# Designing a nanobody against the molybdopterin synthase sulfur carrier subunit

The target is the bacterial molybdopterin synthase sulfur carrier subunit: MNLTIKYYAFLRDKAGVSSEVIDVDIRTAEELYNLLNEKYQFQIDKSQLRVAVNDEFVDFNTSLVGNDKVVFIPPVAGG

The starting nanobody, numbered sequentially rather than by an antibody scheme: DVQLQASGGGSVQAGGSLRLSCVASQNISRLNLIGWYRQVPGSQRERVALIFNGQIQYAGSVEGRFTISRDNAKNSIYLQMNNLKPEDSAVYYCRALRGSGYWGQGTQVTVSS

Predicted complex (target, then binder):
Amino acid sequence: MNLTIKYYAFLRDKAGVSSEVIDVDIRTAEELYNLLNEKYQFQIDKSQLRVAVNDEFVDFNTSLVGNDKVVFIPPVAGG
Amino acid sequence: DVQLQASGGGSVQAGGSLRLSCVASQNISRLNLIGWYRQVPGSQRERVALIFNGQIQYAGSVEGRFTISRDNAKNSIYLQMNNLKPEDSAVYYCRALRGSGYWGQGTQVTVSS
């Protein structure tokens, strides 16, 4: 499925981009995060983050569908 | 969720070659990320080679010498290591995940000068 991913704060710094579209075979926001964490080595547990799908905060166990916009939000608002 | 068994390590003189193998517990054709990592005692694991969405990346220190590949029919992931150097000595780990995965047991590679 194609997903649009947006990164903020130190996640953006680690990824080197603020946004990307990827084609992956995953089921949930948790699986997506685990994959991206491995790719970019964010080195932060998902328990320290919030996730939004299509502008709505959701649980990490939320199922994703094609063309979803997924945003990972660190707990600290930029100073 | 994906269990992996790494093998093929050993001792070799500098300039030599080794081929590492890793057998997965499930069909690897559907995995999003496949990689090899290495660790020297007292250091963090270093990413050596990665396949993500058909794209291959290598650590700069191994580029041109190491080749990652996979054989979906055998559920296996390989790392061909050529022109080995003493600084390549480490425990090598394979990792493969769809959205979760395990660190399996590693295989020791020792390169003597």

Nothing here is measured in a laboratory; all structures and effects on binding are a model's predictions.

## Round 1

What happens when R98Y and G99Y put two tyrosines into the binder's CDR3?

Result: The predicted effect is negative, so the starting design remains the parent, the best so far. Its R98 forms a salt bridge and a backbone hydrogen bond with target D25, while its G99 backbone bonds to target N34. Tyrosine cannot keep the salt bridge, but the variant's placement is too uncertain to blame either mutation.

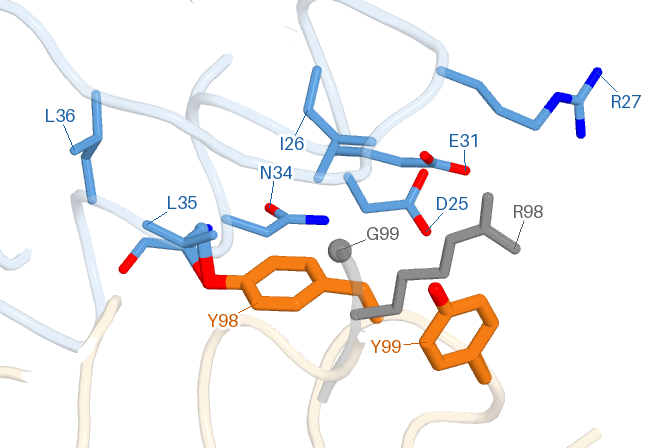
R98Y and G99Y near target D25, E31 and N34, with old side chains gray, new ones orange and target residues blue. The close-ups each come from a single predicted structure, whose polar contacts are dashed; the text counts only contacts that most of the models share.

## Round 2

How does the binder fare with L33F in CDR1 and G99R in CDR3?

Result: It underperforms in silico. The parent's L33 nestles against target L35, E38 and K39. A rigid ring may fit there less well, although no reliable arrangement emerges and the arginine could also be responsible.

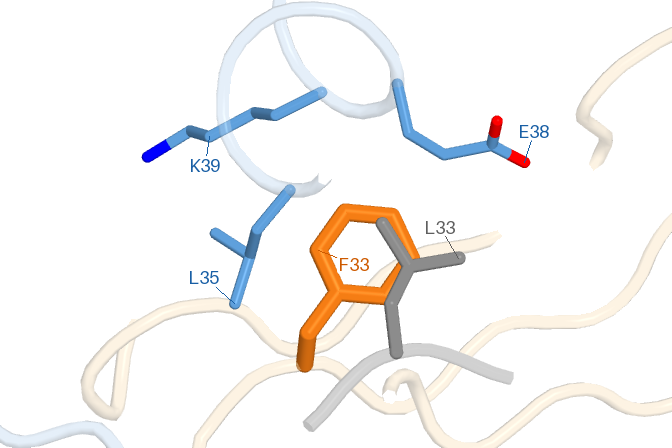
L33F beside target L35, E38 and K39.

## Round 3

What follows from two asparagines, F52N in CDR2 and S100N in CDR3?

Result: The modelled interface deteriorates. Binder F52 lies against target L35 and K39, whereas S100 has no lasting partner. The variant cannot be placed reliably, but losing a nonpolar ring is a plausible cost.

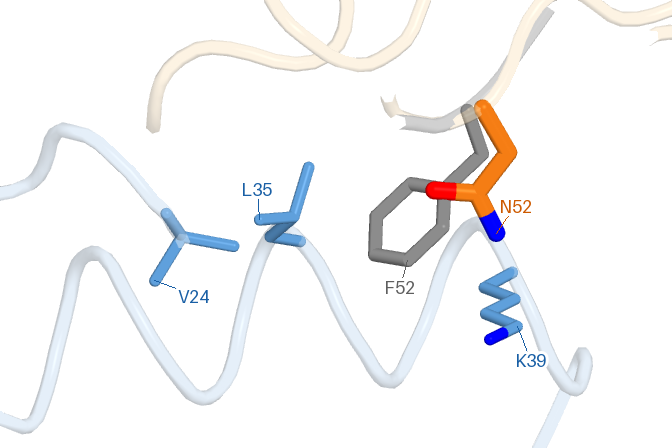
F52N overlaid on the parent's pose, near target V24, L35 and K39.

## Round 4

What do I28V in CDR1 and N53R in CDR2 do?

Result: The predicted effect is about neutral, and the parent stays. Binder position 28 engages nothing steadily either way. R53 keeps the hydrogen bond to the target's D23 backbone and adds packing along target I22, D23 and V24, while binder L97 loses touch with target L35. Gain and loss may cancel.

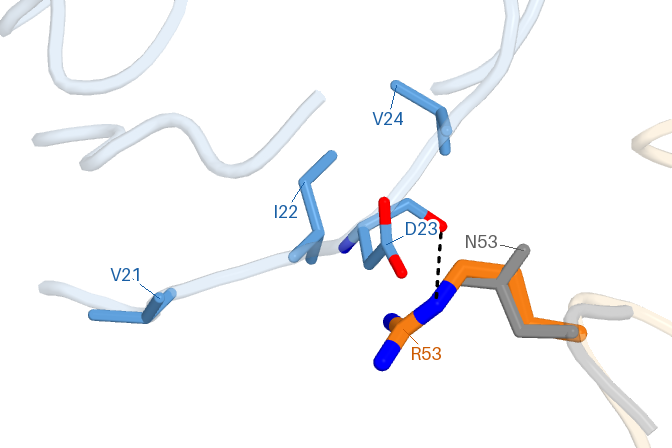
N53R alongside target I22, D23 and V24.

## Round 5

What if two side chains shrink, through F52V in CDR2 and R95G in CDR3?

Result: The variant is inferior by the score. The parent's R95 rests against target E38 and pairs with its charge. Glycine can do neither, and valine offers target L35 and K39 less surface than phenylalanine. Either loss could matter; the new geometry is unresolved.

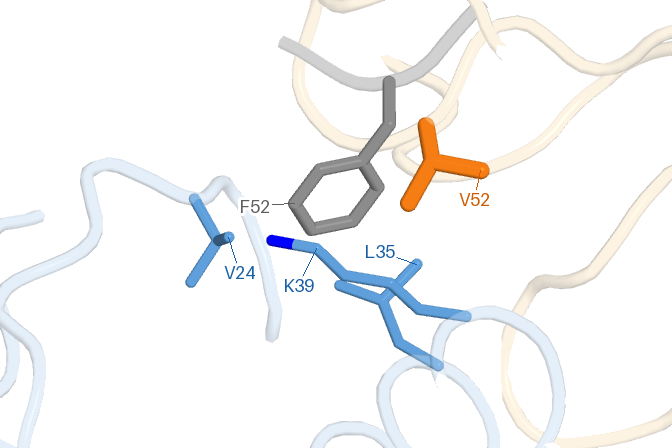
F52V near target V24, L35 and K39.

## Round 6

How does the design respond to new charges, L33E in CDR1 and F52R in CDR2?

Result: The modelled interface deteriorates. Both original side chains touch target L35 and K39. No dependable pose is found, but charged groups probably suit a leucine and the hydrocarbon stem of a lysine poorly.

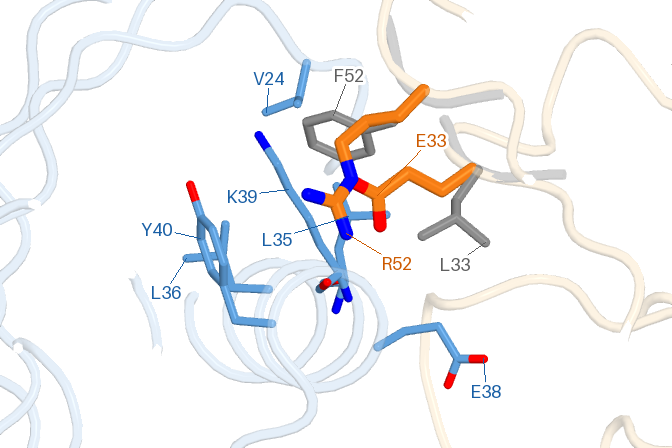
L33E and F52R overlaid on the parent's pose, near target L35, E38 and K39.

## Round 7

What comes of R30H in CDR1 together with G99N in CDR3?

Result: This pair underperforms in silico. Histidine, mostly uncharged, is unlikely to preserve R30's salt bridge to target D25. Replacing glycine might also disturb the backbone bond to target N34, though the variant's contacts are uncertain.

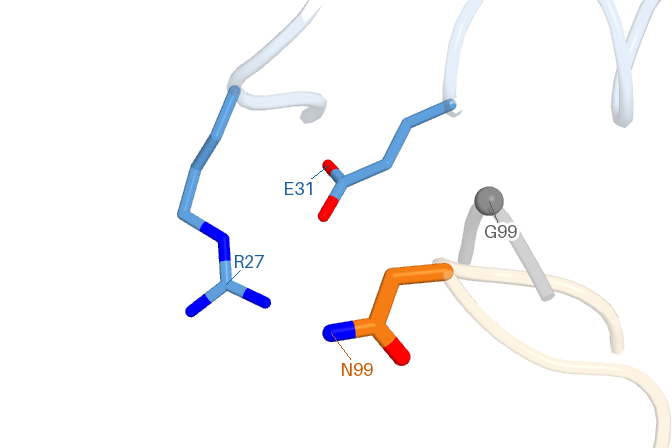
G99N near target R27 and E31.

## Round 8

Where do S29F in CDR1 and N53Q in CDR2 leave the design?

Result: It is inferior by the score. The parent's S29 has no persistent contact, and N53 bonds to the target's D23 backbone. Glutamine retains the amide, and without a trustworthy pose the contacts do not explain the decline.

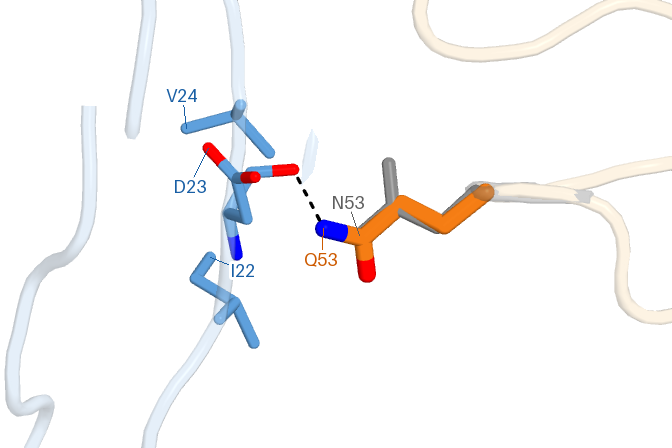
N53Q beside target I22, D23 and V24.

## Round 9

What is the effect of Q57E in CDR2 with L97V in CDR3?

Result: The modelled interface improves greatly, making this the new parent. Where Q57 had no regular partner, E57 forms a salt bridge with target K39. The shorter V97 keeps contact with target L35 but gives up target E38, and binder N53 now meets target I22. The new charge pair is an appealing explanation, but neither mutation is tested alone.

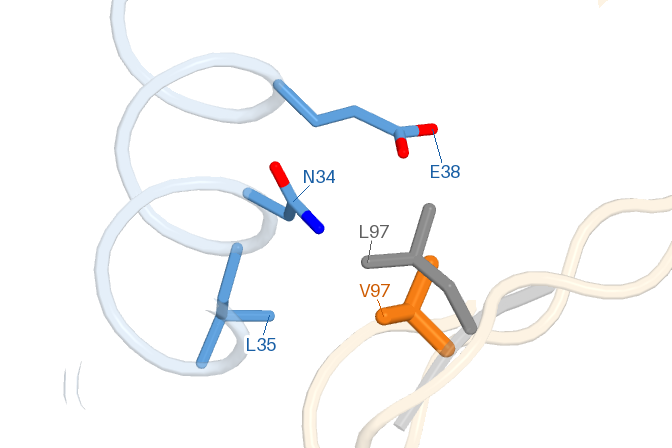
L97V near target N34, L35 and E38.

## Round 10

How do two aspartates, F52D in CDR2 and G99D in CDR3, compare with this parent?

Result: The predicted effect is strongly negative. The parent's F52 covers target I22, L35 and K39, while G99 only grazes target I26 and E31. The variant has no clear placement; burying one carboxylate and bringing another near target E31 could both be costly.

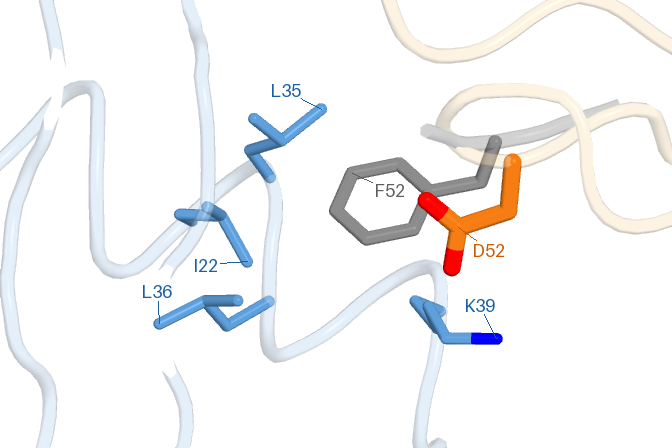
F52D overlaid on the parent's pose, near target I22, L35 and K39.

## Round 11

What about L33E in CDR1 paired with R98K in CDR3?

Result: The variant is far inferior by the score. In this parent R98 merely brushes target D25 and I26, and lysine keeps its charge. Suspicion falls more on L33E, which puts an acid where leucine meets target L35, E38 and K39, though no reliable structure confirms this.

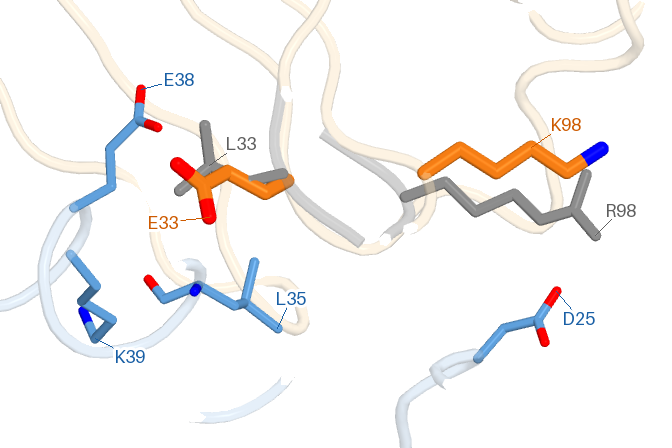
L33E and R98K overlaid on the parent's pose, near target D25, L35, E38 and K39.

## Round 12

What happens when CDR3 takes V97I and G99P?

Result: The design underperforms in silico. I97 reaches target E38 as well as L35, and P99 settles against target E31, but binder R95 loses its packing against target E38. The added contacts may come at a neighbour's expense.

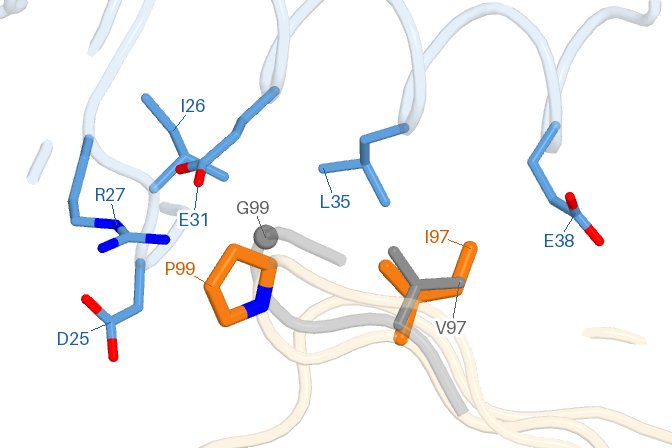
V97I and G99P near target E31, L35 and E38.

## Round 13

How do two hydroxyl-bearing replacements, N32T in CDR1 and F52Y in CDR2, perform?

Result: The modelled interface deteriorates. N32 touches target V24, D25 and L35 and bonds to the D25 backbone; T32 keeps target V24 and bonds to the D23 backbone instead. Y52 retains target K39 and gains a hydrogen bond to target E20, but leaves target I22 and L35. The lost nonpolar packing may outweigh the new bond.

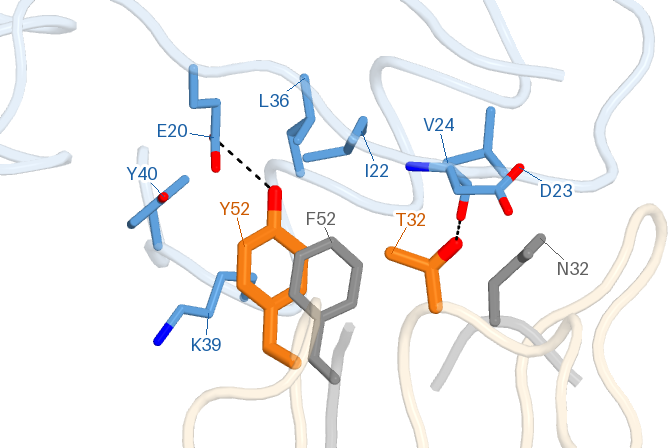
N32T and F52Y near target E20, I22, D23, V24 and K39.

## Round 14

What do N53Q in CDR2 and G99Y in CDR3 do together?

Result: They outperform the parent in silico and are carried forward. Y99 hydrogen-bonds to target D25 and spreads over target D25, I26, R27 and E31, a surface glycine hardly reached. Q53 trades contact with target I22 for a light touch on target D23 and V24, so tyrosine seems the likelier contributor. Both mutations appeared in losing pairs earlier, with other partners and another parent.

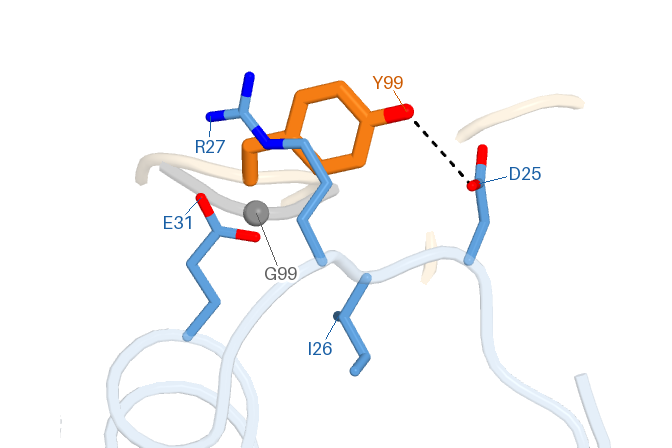
G99Y beside target D25, I26, R27 and E31.

## Round 15

What changes with I56P in CDR2 and S100K in CDR3?

Result: The predicted effect is positive, and this variant becomes the parent. Neither position holds a steady contact before or after, so direct contacts do not explain the gain. Binder Q53 now lies against target I22, perhaps through a change in loop shape.

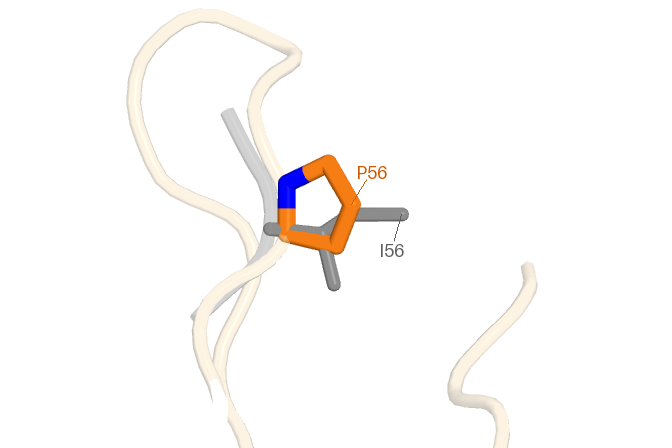
I56P, with no target residue close enough to be drawn.

## Round 16

What if Q55E in CDR2 accompanies the CDR3 reversion Y99G?

Result: By the score, the variant is inferior, and the parent stays. Binder position 55 has no stable partner in either form. Glycine gives up tyrosine's hydrogen bond and packing, only skimming target D25, I26 and E31, which probably accounts for the decline.

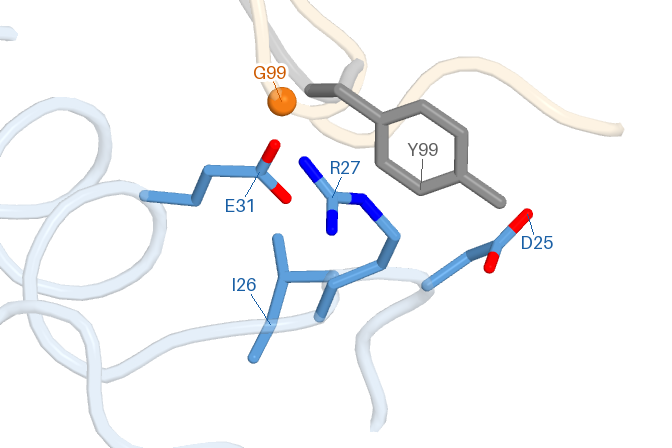
Y99G near target D25, I26, R27 and E31.

## Round 17

How does the design fare with R98G and Y99L in CDR3?

Result: It underperforms in silico. G98 loses the salt bridge that R98 makes with target D25 in this parent. L99 still meets target I26 and R27, but no longer D25 or E31. A new hydrogen bond from binder framework R47 to target Q41 apparently fails to compensate.

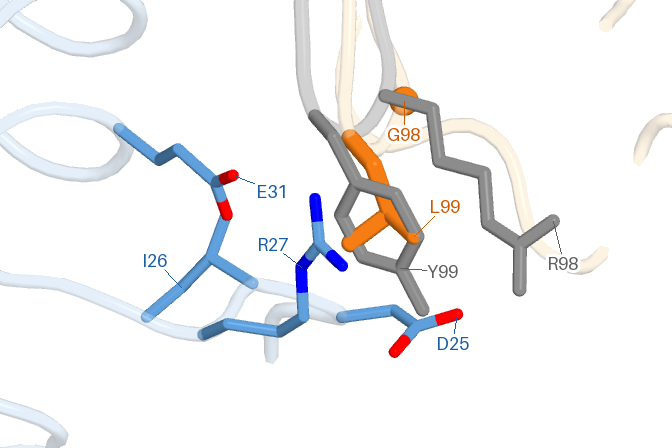
R98G and Y99L near target D25, I26, R27 and E31.

## What the predictions favor

The best design comes from round 15. It carries N53Q, I56P, Q57E, L97V, G99Y and S100K, has a confidently modelled interface, and far outperforms the start in silico.

Its sequence: DVQLQASGGGSVQAGGSLRLSCVASQNISRLNLIGWYRQVPGSQRERVALIFQGQPEYAGSVEGRFTISRDNAKNSIYLQMNNLKPEDSAVYYCRAVRYKGYWGQGTQVTVSS

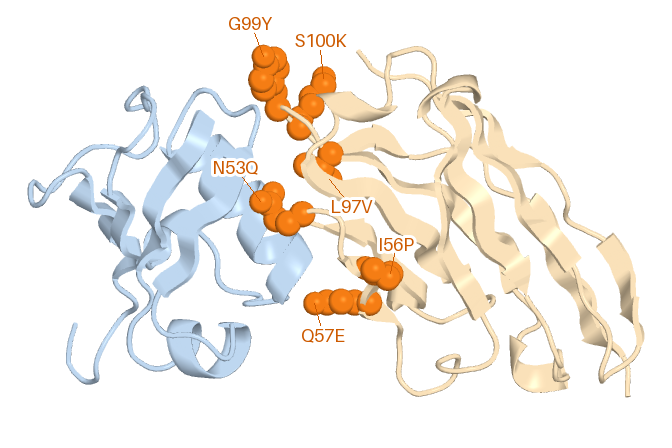
The whole final complex, with the target pale blue, the binder pale orange and side chains that differ from the start as orange spheres.

The predictions favor nonpolar cover for target L35, supplied by binder L33, F52 and V97, with F52 also reaching target I22. Complementary charges surround this patch: binder E57 pairs with target K39, R95 with target E38, and R98 with target D25.

Amides at binder positions 32 and 53 bond to the target backbone at D25 and D23, while framework Y37 and R47 add hydrogen bonds around target E38 and K39. At binder position 99, tyrosine appears best suited, combining broad packing with a hydrogen bond to target D25.

The predictions argue against charges at binder positions 33 and 52, a smaller or more polar replacement for F52, and stripping the side chain from R95, R98 or Y99. Because every mutation is tested in a pair, these single-position preferences remain inferences.